The target was the small ribosomal subunit protein bS20 from the PVC group.

Target sequence: MPNIKSAEKRARQSIKRRANNRAVLSKVSTQRRKAFEGVVKGADPAAAAKVMAEYVSTLDKAAKRGIIKRNTADRRKARMAQRLASISQ

Starting minibinder sequence: GEEEEEEKEEIRKLEIAIKTLKKALEEMKKEGNASPSTIEFFEVFIKYLEAQLARLKAKLAQQ

Predicted complex (target, then binder):
């Protein structure tokens, strides 16, 4: 039954990879919300700037790891820039 | 008053944040290892923060 053990290994690796990907995507979503809300609120601009930098770093790291495509990371940075531009003027 | 002092502190924090981001952006450009989209994002973000700083300073000057 060697093919059964190989299939079980691939199933475990797939489950682990999907869980990791969901965790990274959840972190991205949480950071995006916190970064934008912190900037809009304006109560602590240094903290808001830090959270925004962390969001961009997380996107770039996820793209390097292949968890998200480079084009996805680029579009999300561009979209955040558009949101900032629309509320500043 | 308390509101005026909070606004002055907010201005100081924002000035520091802008200076820090500008320094970090210049280092990214020198090293050449940051993606163009990251550089462009921070250029926009710094402009946003500068606009907020100007707005806060104008508000304080009207008091």
């Amino acid at each position: 039954m060697p093919n059964i053990k190989s299939a079980e290994k691939r199933a475990r690796q797939s489950i682990k990879r999907r869980a990791n990907n969901r965790a990274v995507l959840s972190k991205v979503s949480t950071q995006r919300r916190k970064a934008f809300e912190g900037v809009v609120k304006g109560a602590d601009p240094a903290a808001a700037a830090k959270v925004m930098a962390e969001y961009v770093s997380t996107l770039d790291k996820a793209a390097k790891r292949g968890i998200i495509k480079r084009n996805t990371a680029d579009r999300r940075k561009a979209r955040m820039a558009q949101r900032l531009a629309s509320i500043s003027q | 008053g308390e509101e005026e002092e909070e606004e002055k502190e907010e201005i100081r924090k924002l000035e520091i944040a802008i200076k820090t981001l500008k320094k970090a952006l210049e280092e990214m450009k020198k090293e050449g290892n940051a993606s163009p989209s990251t550089i462009e994002f921070f250029e926009v973000f710094i402009k946003y923060l500068e606009a907020q700083l100007a707005r806060l300073k104008a508000k304080l000057a009207q008091q």

All structures and outcomes described here were predicted by computation, and none was measured in an experiment.

The first mutant carried L14->H, in the binder's first helix, where the leucine had rested against target P45. It was predicted to stick to the target better than the starting design and became the parent, the design on which further mutants were built. The histidine kept the contact with P45, and binder A17 now met the same proline, suggesting that the helix sat more snugly against it.

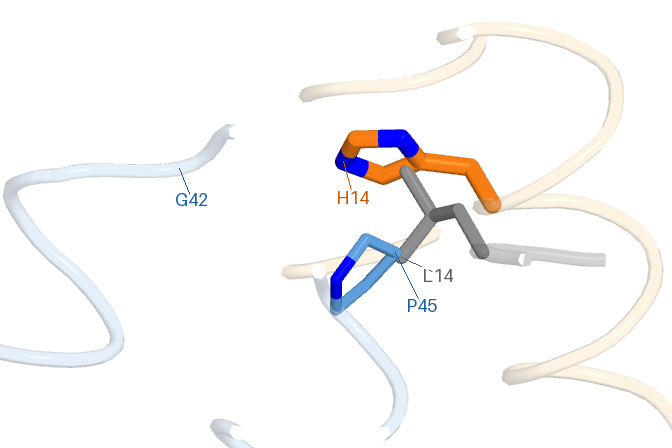
L14->H beside target G42 and P45, with the old side chain in gray, the new one in orange and target residues in blue. Dashes in these pictures mark polar contacts in a single prediction; a bond that most other predictions lack is treated as absent in the text.

F45->V, in the second helix, replaced a ring that lay among target V39, A49, M52 and L84. Relative to the parent, it made the modelled interaction weaker and was dropped. Valine reached only M52 and L84, and binder F41 lost its contacts with target A81 and L84. The smaller side chain probably left this hydrophobic patch underfilled.

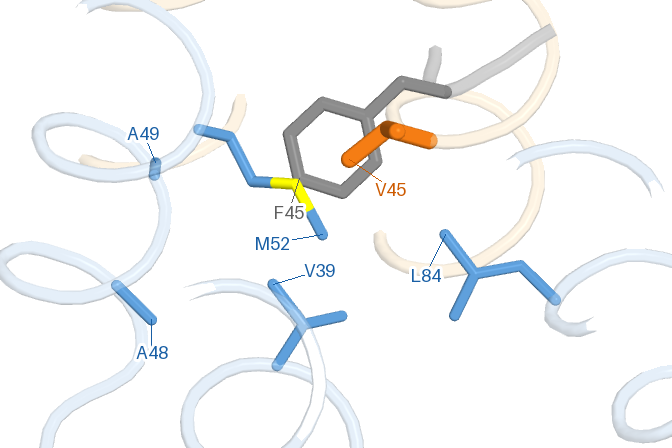
F45->V among target V39, A48, A49, M52 and L84.

Y48->I, a turn further along, exchanged a tyrosine that touched target V39, L84, I87 and S88. The predicted consequence was weakened binding, and the parent was retained. Isoleucine met L84 and A85 but no longer V39, I87 or S88, so in this background it apparently could not span the surface that the ring had covered.

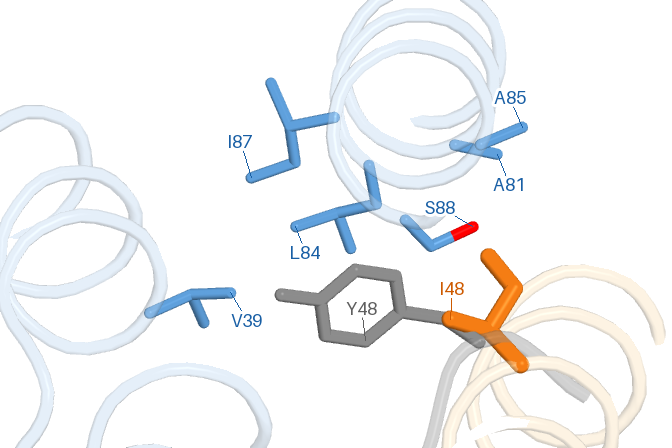
Y48->I with target V39, L84, A85, I87 and S88.

F41->L altered a second-helix residue surrounded by target M52, V56, K77, M80, A81 and L84. When it was introduced, computed binding held about steady, and the parent did not change. Leucine gave up V56 and L84, while binder V44 gained contacts with target L84 and A85, which may have made up for the missing ring.

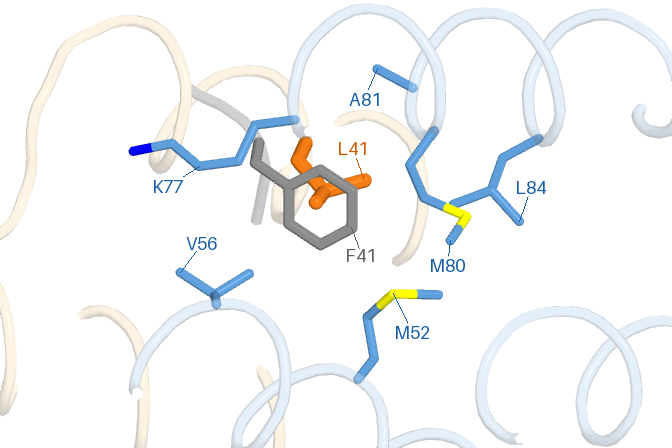
F41->L among target M52, V56, K77, M80, A81 and L84.

F41->L/F42->Y repeated that mutation and added a hydroxyl to the neighbouring phenylalanine, which had leaned on target A53 and V56. What the pair produced was tighter predicted binding, and it became the parent. Binder L41 and V44 sat as in the single mutant, while Y42 only grazed target A53 and V56. Since F41->L alone had been neutral, the tyrosine appeared responsible, at least alongside leucine, although its contacts did not explain why.

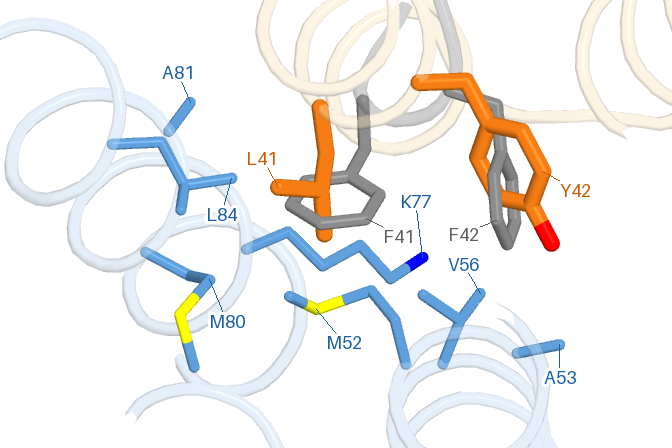
F41->L/F42->Y with target M52, A53, V56, K77, M80 and A81.

H14->L/Y48->F restored leucine beside target P45 and removed the hydroxyl from the ring touching target V39, I87 and S88. Relative to the parent, this mutant was expected to bind far worse, and it was discarded. Both new residues kept their predecessors' partners, so the contacts left the loss unexplained. The result agreed with the earlier preference for histidine at binder position 14, but the share of each mutation was unknown.

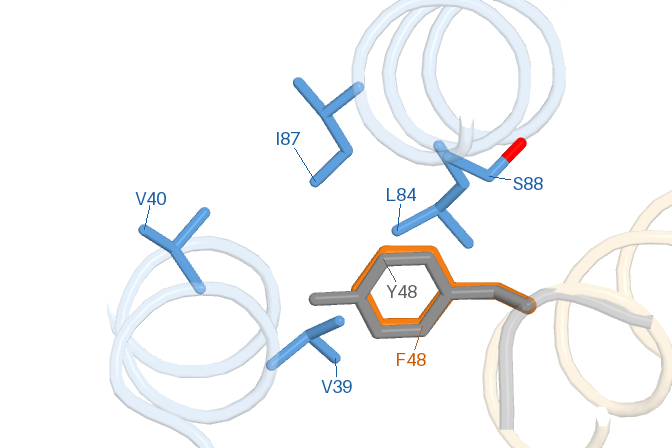
Y48->F near target V39, V40, L84, I87 and S88.

In A17->G/L41->F/V44->A, the replaced alanine had touched target P45, the leucine target M52, K77, M80 and A81, and the valine target A81, L84 and A85. The binder bearing these mutations was predicted to stick far less well than the parent, which was kept. Phenylalanine recovered V56 and L84, but the new alanine reached only A81, and glycine left P45 and merely brushed target A46. Lost nonpolar surface and glycine's tendency to loosen helices were both plausible causes.

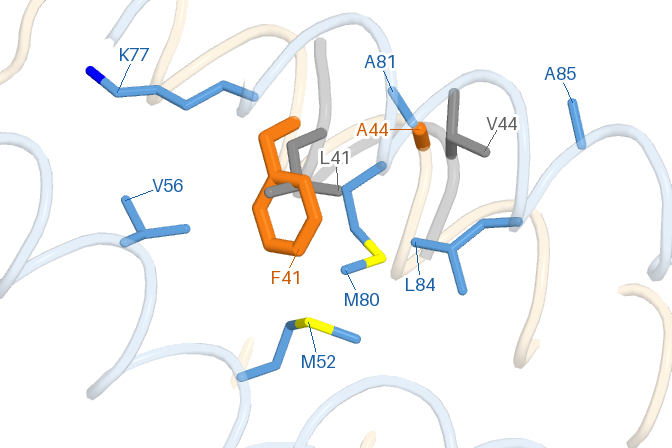
L41->F/V44->A with target M52, V56, M80, A81, L84 and A85.

E10->L/L41->E/Y42->F replaced a first-helix glutamate that skimmed target G42, the leucine lodged against target M52, K77, M80 and A81, and the tyrosine near target A53 and V56. It made the computed interaction weaker than the parent's and was not retained. The binder adopted a different pose, with L10 on target P45, E41 hydrogen-bonded to target Q82, and F42 against target M52, V56, K77 and A81. The shift probably spared the carboxylate burial in a nonpolar site, which the phenylalanine occupied instead.

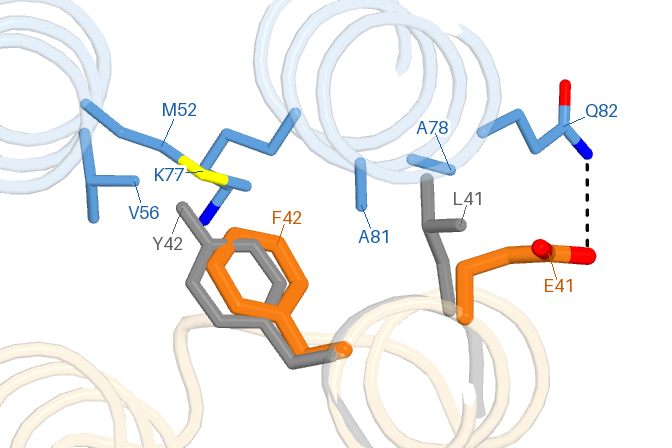
L41->E/Y42->F with target M52, V56, K77, A78, A81 and Q82, the parent binder superimposed on the new pose.

K13->F/S37->Q/R55->Q changed a first-helix lysine lying on target P45 and two second-helix residues: a serine that hydrogen-bonded to target D74 and touched K77, and an arginine at the fringe of target S88 and Q89. The consequence was greatly weakened predicted binding, and the parent stood. Phenylalanine still met P45, but binder Q37 lacked the bond to D74, and binder Q55 had no persistent partner. The loss could not be assigned to any one mutation.

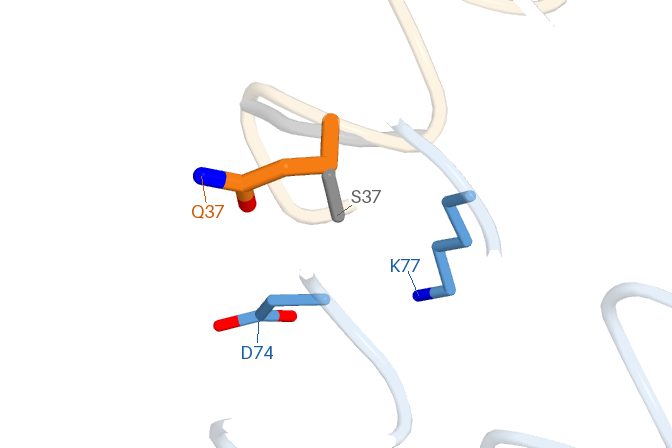
S37->Q beside target D74 and K77.

S37->A removed only the serine hydroxyl that bonded to target D74. On its introduction, modelled binding stayed about level, and the parent kept its serine. Alanine still lay against target D74 and K77. The hydrogen bond therefore seemed dispensable, perhaps because such bonds gain little where water can take their place.

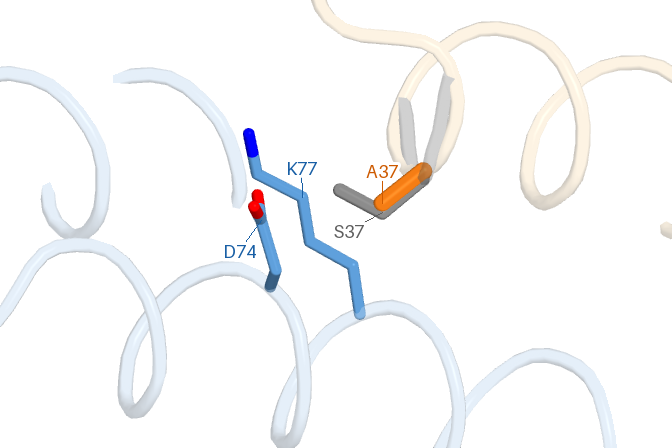
S37->A beside target D74 and K77.

S37->K/Y42->L/Y48->F altered the same serine, the tyrosine bordering target A53 and V56, and the tyrosine on target V39, I87 and S88. What it produced was much weaker computed binding, and it was set aside. Lysine touched target D74 and K77 without forming a salt bridge, leucine met V56, and phenylalanine kept the tyrosine's partners. Binder L41 lost target M52 and binder V44 lost target L84, hinting at disturbed hydrophobic packing. Y48->F had again accompanied a large loss, though never on its own.

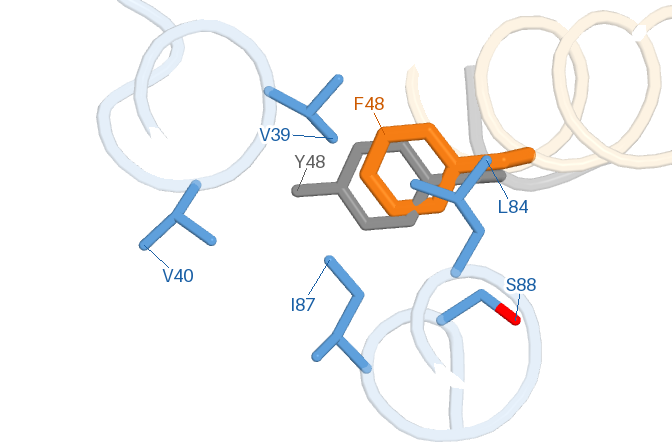
Y48->F with target V39, V40, L84, I87 and S88.

S37->A/E40->S/R55->E combined removal of the hydroxyl facing target D74 with mutations at a second-helix glutamate that had no regular partner and at the arginine near target S88 and Q89. By prediction it bound worse than the parent, which remained in place. Alanine sat as before, the new serine made no lasting contact, and the new glutamate only brushed Q89. As S37->A alone had been tolerated, the other mutations were the likelier cause, but the contacts offered no mechanism.

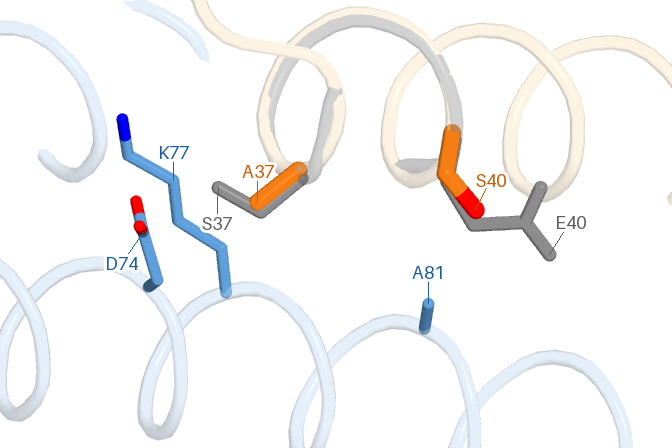
S37->A/E40->S near target D74, K77 and A81.

H14->S/Y42->I replaced the histidine on target P45 and the tyrosine at the edge of target A53 and V56. The resulting binder was predicted to hold the target far less well than the parent and was rejected. Serine still touched P45, and isoleucine made only glancing contact with V56. The contacts revealed little, but both mutations removed rings associated with earlier gains.

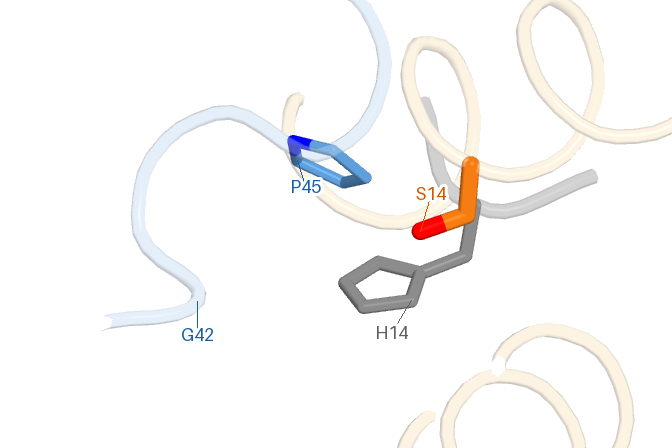
H14->S beside target G42 and P45.

A17->G/S37->A/Y48->V shortened the residues facing, respectively, target P45, target D74 and K77, and target V39, I87 and S88. Compared with the parent, it made the predicted interaction weaker and was not carried forward. Glycine retained only a faint contact with P45, alanine lacked the bond to D74, and valine traded V39 for target L84. Thinner coverage of P45 and V39 was a possible reason.

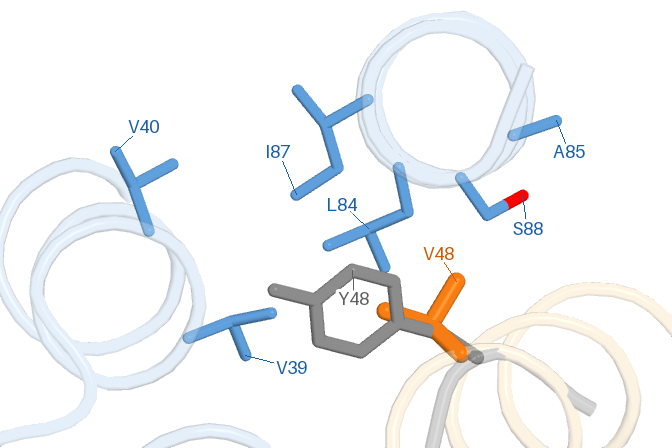
Y48->V among target V39, L84, A85, I87 and S88.

E27->K reversed the charge of a first-helix residue that had no consistent contact with the target. The computed consequence was essentially preserved binding, and the parent was unchanged. Lysine found no partner either, so the position presumably lay too far from the target for its charge to matter.

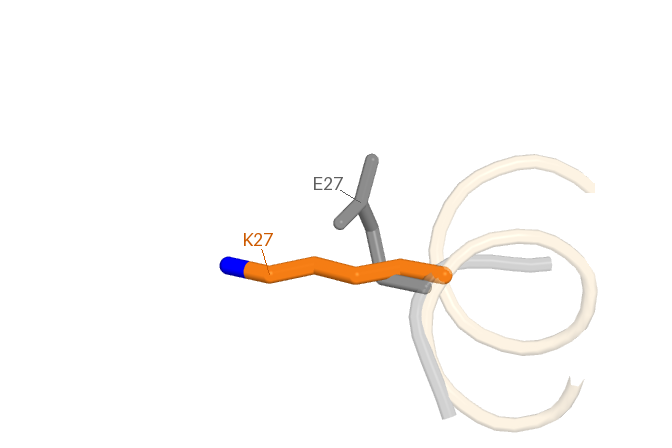
E27->K, with no target residue near enough to be shown.

K13->M/H14->I/T38->F placed hydrophobic side chains at two positions on target P45 and at a second-helix threonine that touched target V56 and hydrogen-bonded to target K77. Introducing them gave much looser predicted binding, and the mutant was discarded. The binder could not be placed reliably on the target, so no new contacts could be read. Crowding by the phenylalanine and loss of the histidine remained conjectures.

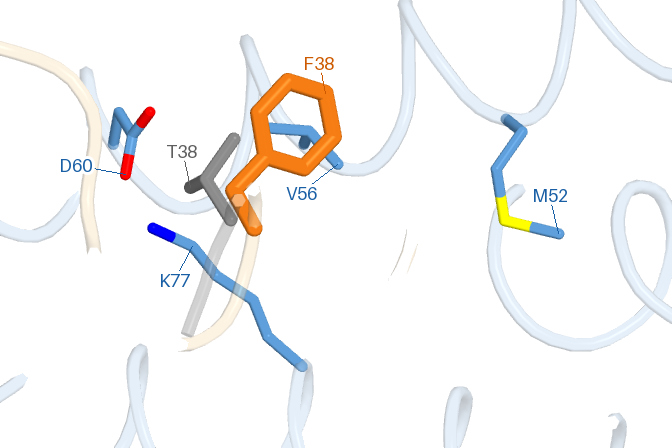
T38->F with target M52, V56, D60 and K77, the mutant superimposed on the parent's pose.

E10->L/Y48->I/L56->T replaced the glutamate skimming target G42, the tyrosine on target V39, I87 and S88, and a second-helix leucine without a stable target contact. What this combination produced was tighter modelled binding, and it became the parent. Binder L10 settled on target P45, I48 touched target V39, L84 and S88, and T56 remained unengaged. Binder L21, E40 and L41 also gained contacts with target M52, A81 and Y55, respectively. Y48->I had been unfavourable alone in an earlier parent, where it missed V39, so its value probably depended on its surroundings. Broader nonpolar packing may have explained the gain, but no single mutation could be credited.

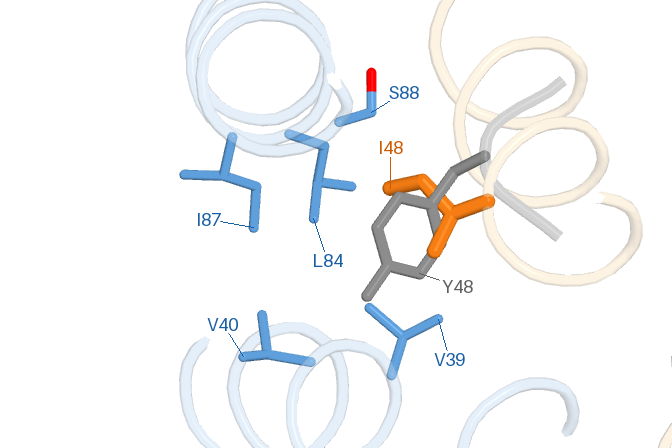
Y48->I among target V39, V40, L84, I87 and S88.

H14->W/S35->D enlarged the ring on target P45 and put a charge on a loop position whose serine hydrogen-bonded to target K77. Relative to the new parent, it was expected to bind far worse and was not kept. Tryptophan held P45 and bonded to the backbone of target G42, while aspartate formed a salt bridge with K77 but came close to target D60 and D74. Binder L21 and Y42 lost target M52, and binder L41 lost target Y55. Repulsion among the carboxylates, displacement by the bulky indole, or both may have outweighed the new bonds.

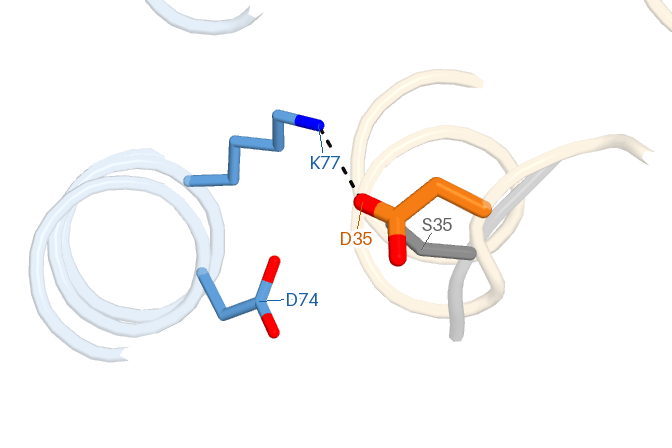
S35->D beside target D74 and K77.

The best design overall thus carried E10->L/L14->H/F41->L/F42->Y/Y48->I/L56->T. It was predicted to bind far better than the starting design, and its interface was modelled with confidence.

Final sequence: GEEEEEEKELIRKHEIAIKTLKKALEEMKKEGNASPSTIELYEVFIKILEAQLARTKAKLAQQ

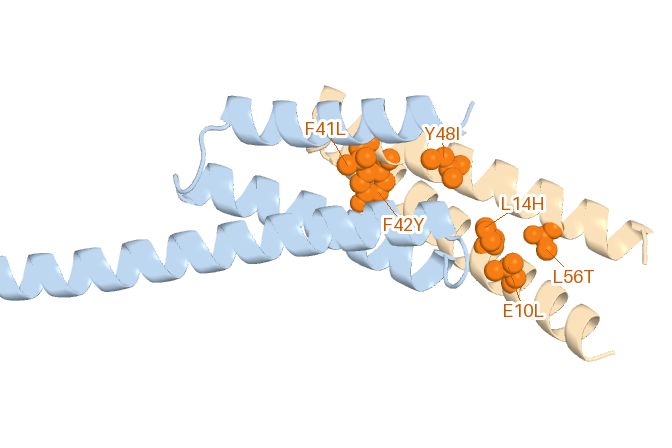
The final complex, with the target in pale blue, the binder in pale orange and the side chains that differ from the start as orange spheres.

Taken together, the predictions favoured a binder whose second helix laid a nonpolar face across target V39, M52, M80, A81 and L84. On the binder, position 45 preferred phenylalanine to valine, and position 41 accepted leucine or phenylalanine, whereas a mutant with glutamate there changed pose and fared worse. Tyrosine was favoured at 42 alongside L41, and valine at 44 covered more of the target than alanine. Position 48 could hold tyrosine or isoleucine depending on context. Reaching target V39 from there seemed helpful but insufficient, since both phenylalanine mutants did so and fared poorly.

The predictions also favoured enclosing target P45 with binder L10, K13, H14 and A17. Histidine at 14 had the clearest support, as it improved predicted binding alone and every combination that removed it fared far worse. Near target D60, D74 and K77, the best design kept small, uncharged side chains at binder positions 35, 37 and 38, although the hydroxyl at 37 was optional. On the less direct evidence of combined mutations, the choices to avoid were bulk or charge at those positions, glycine at 17, and a charged residue at 41, in the middle of the hydrophobic face.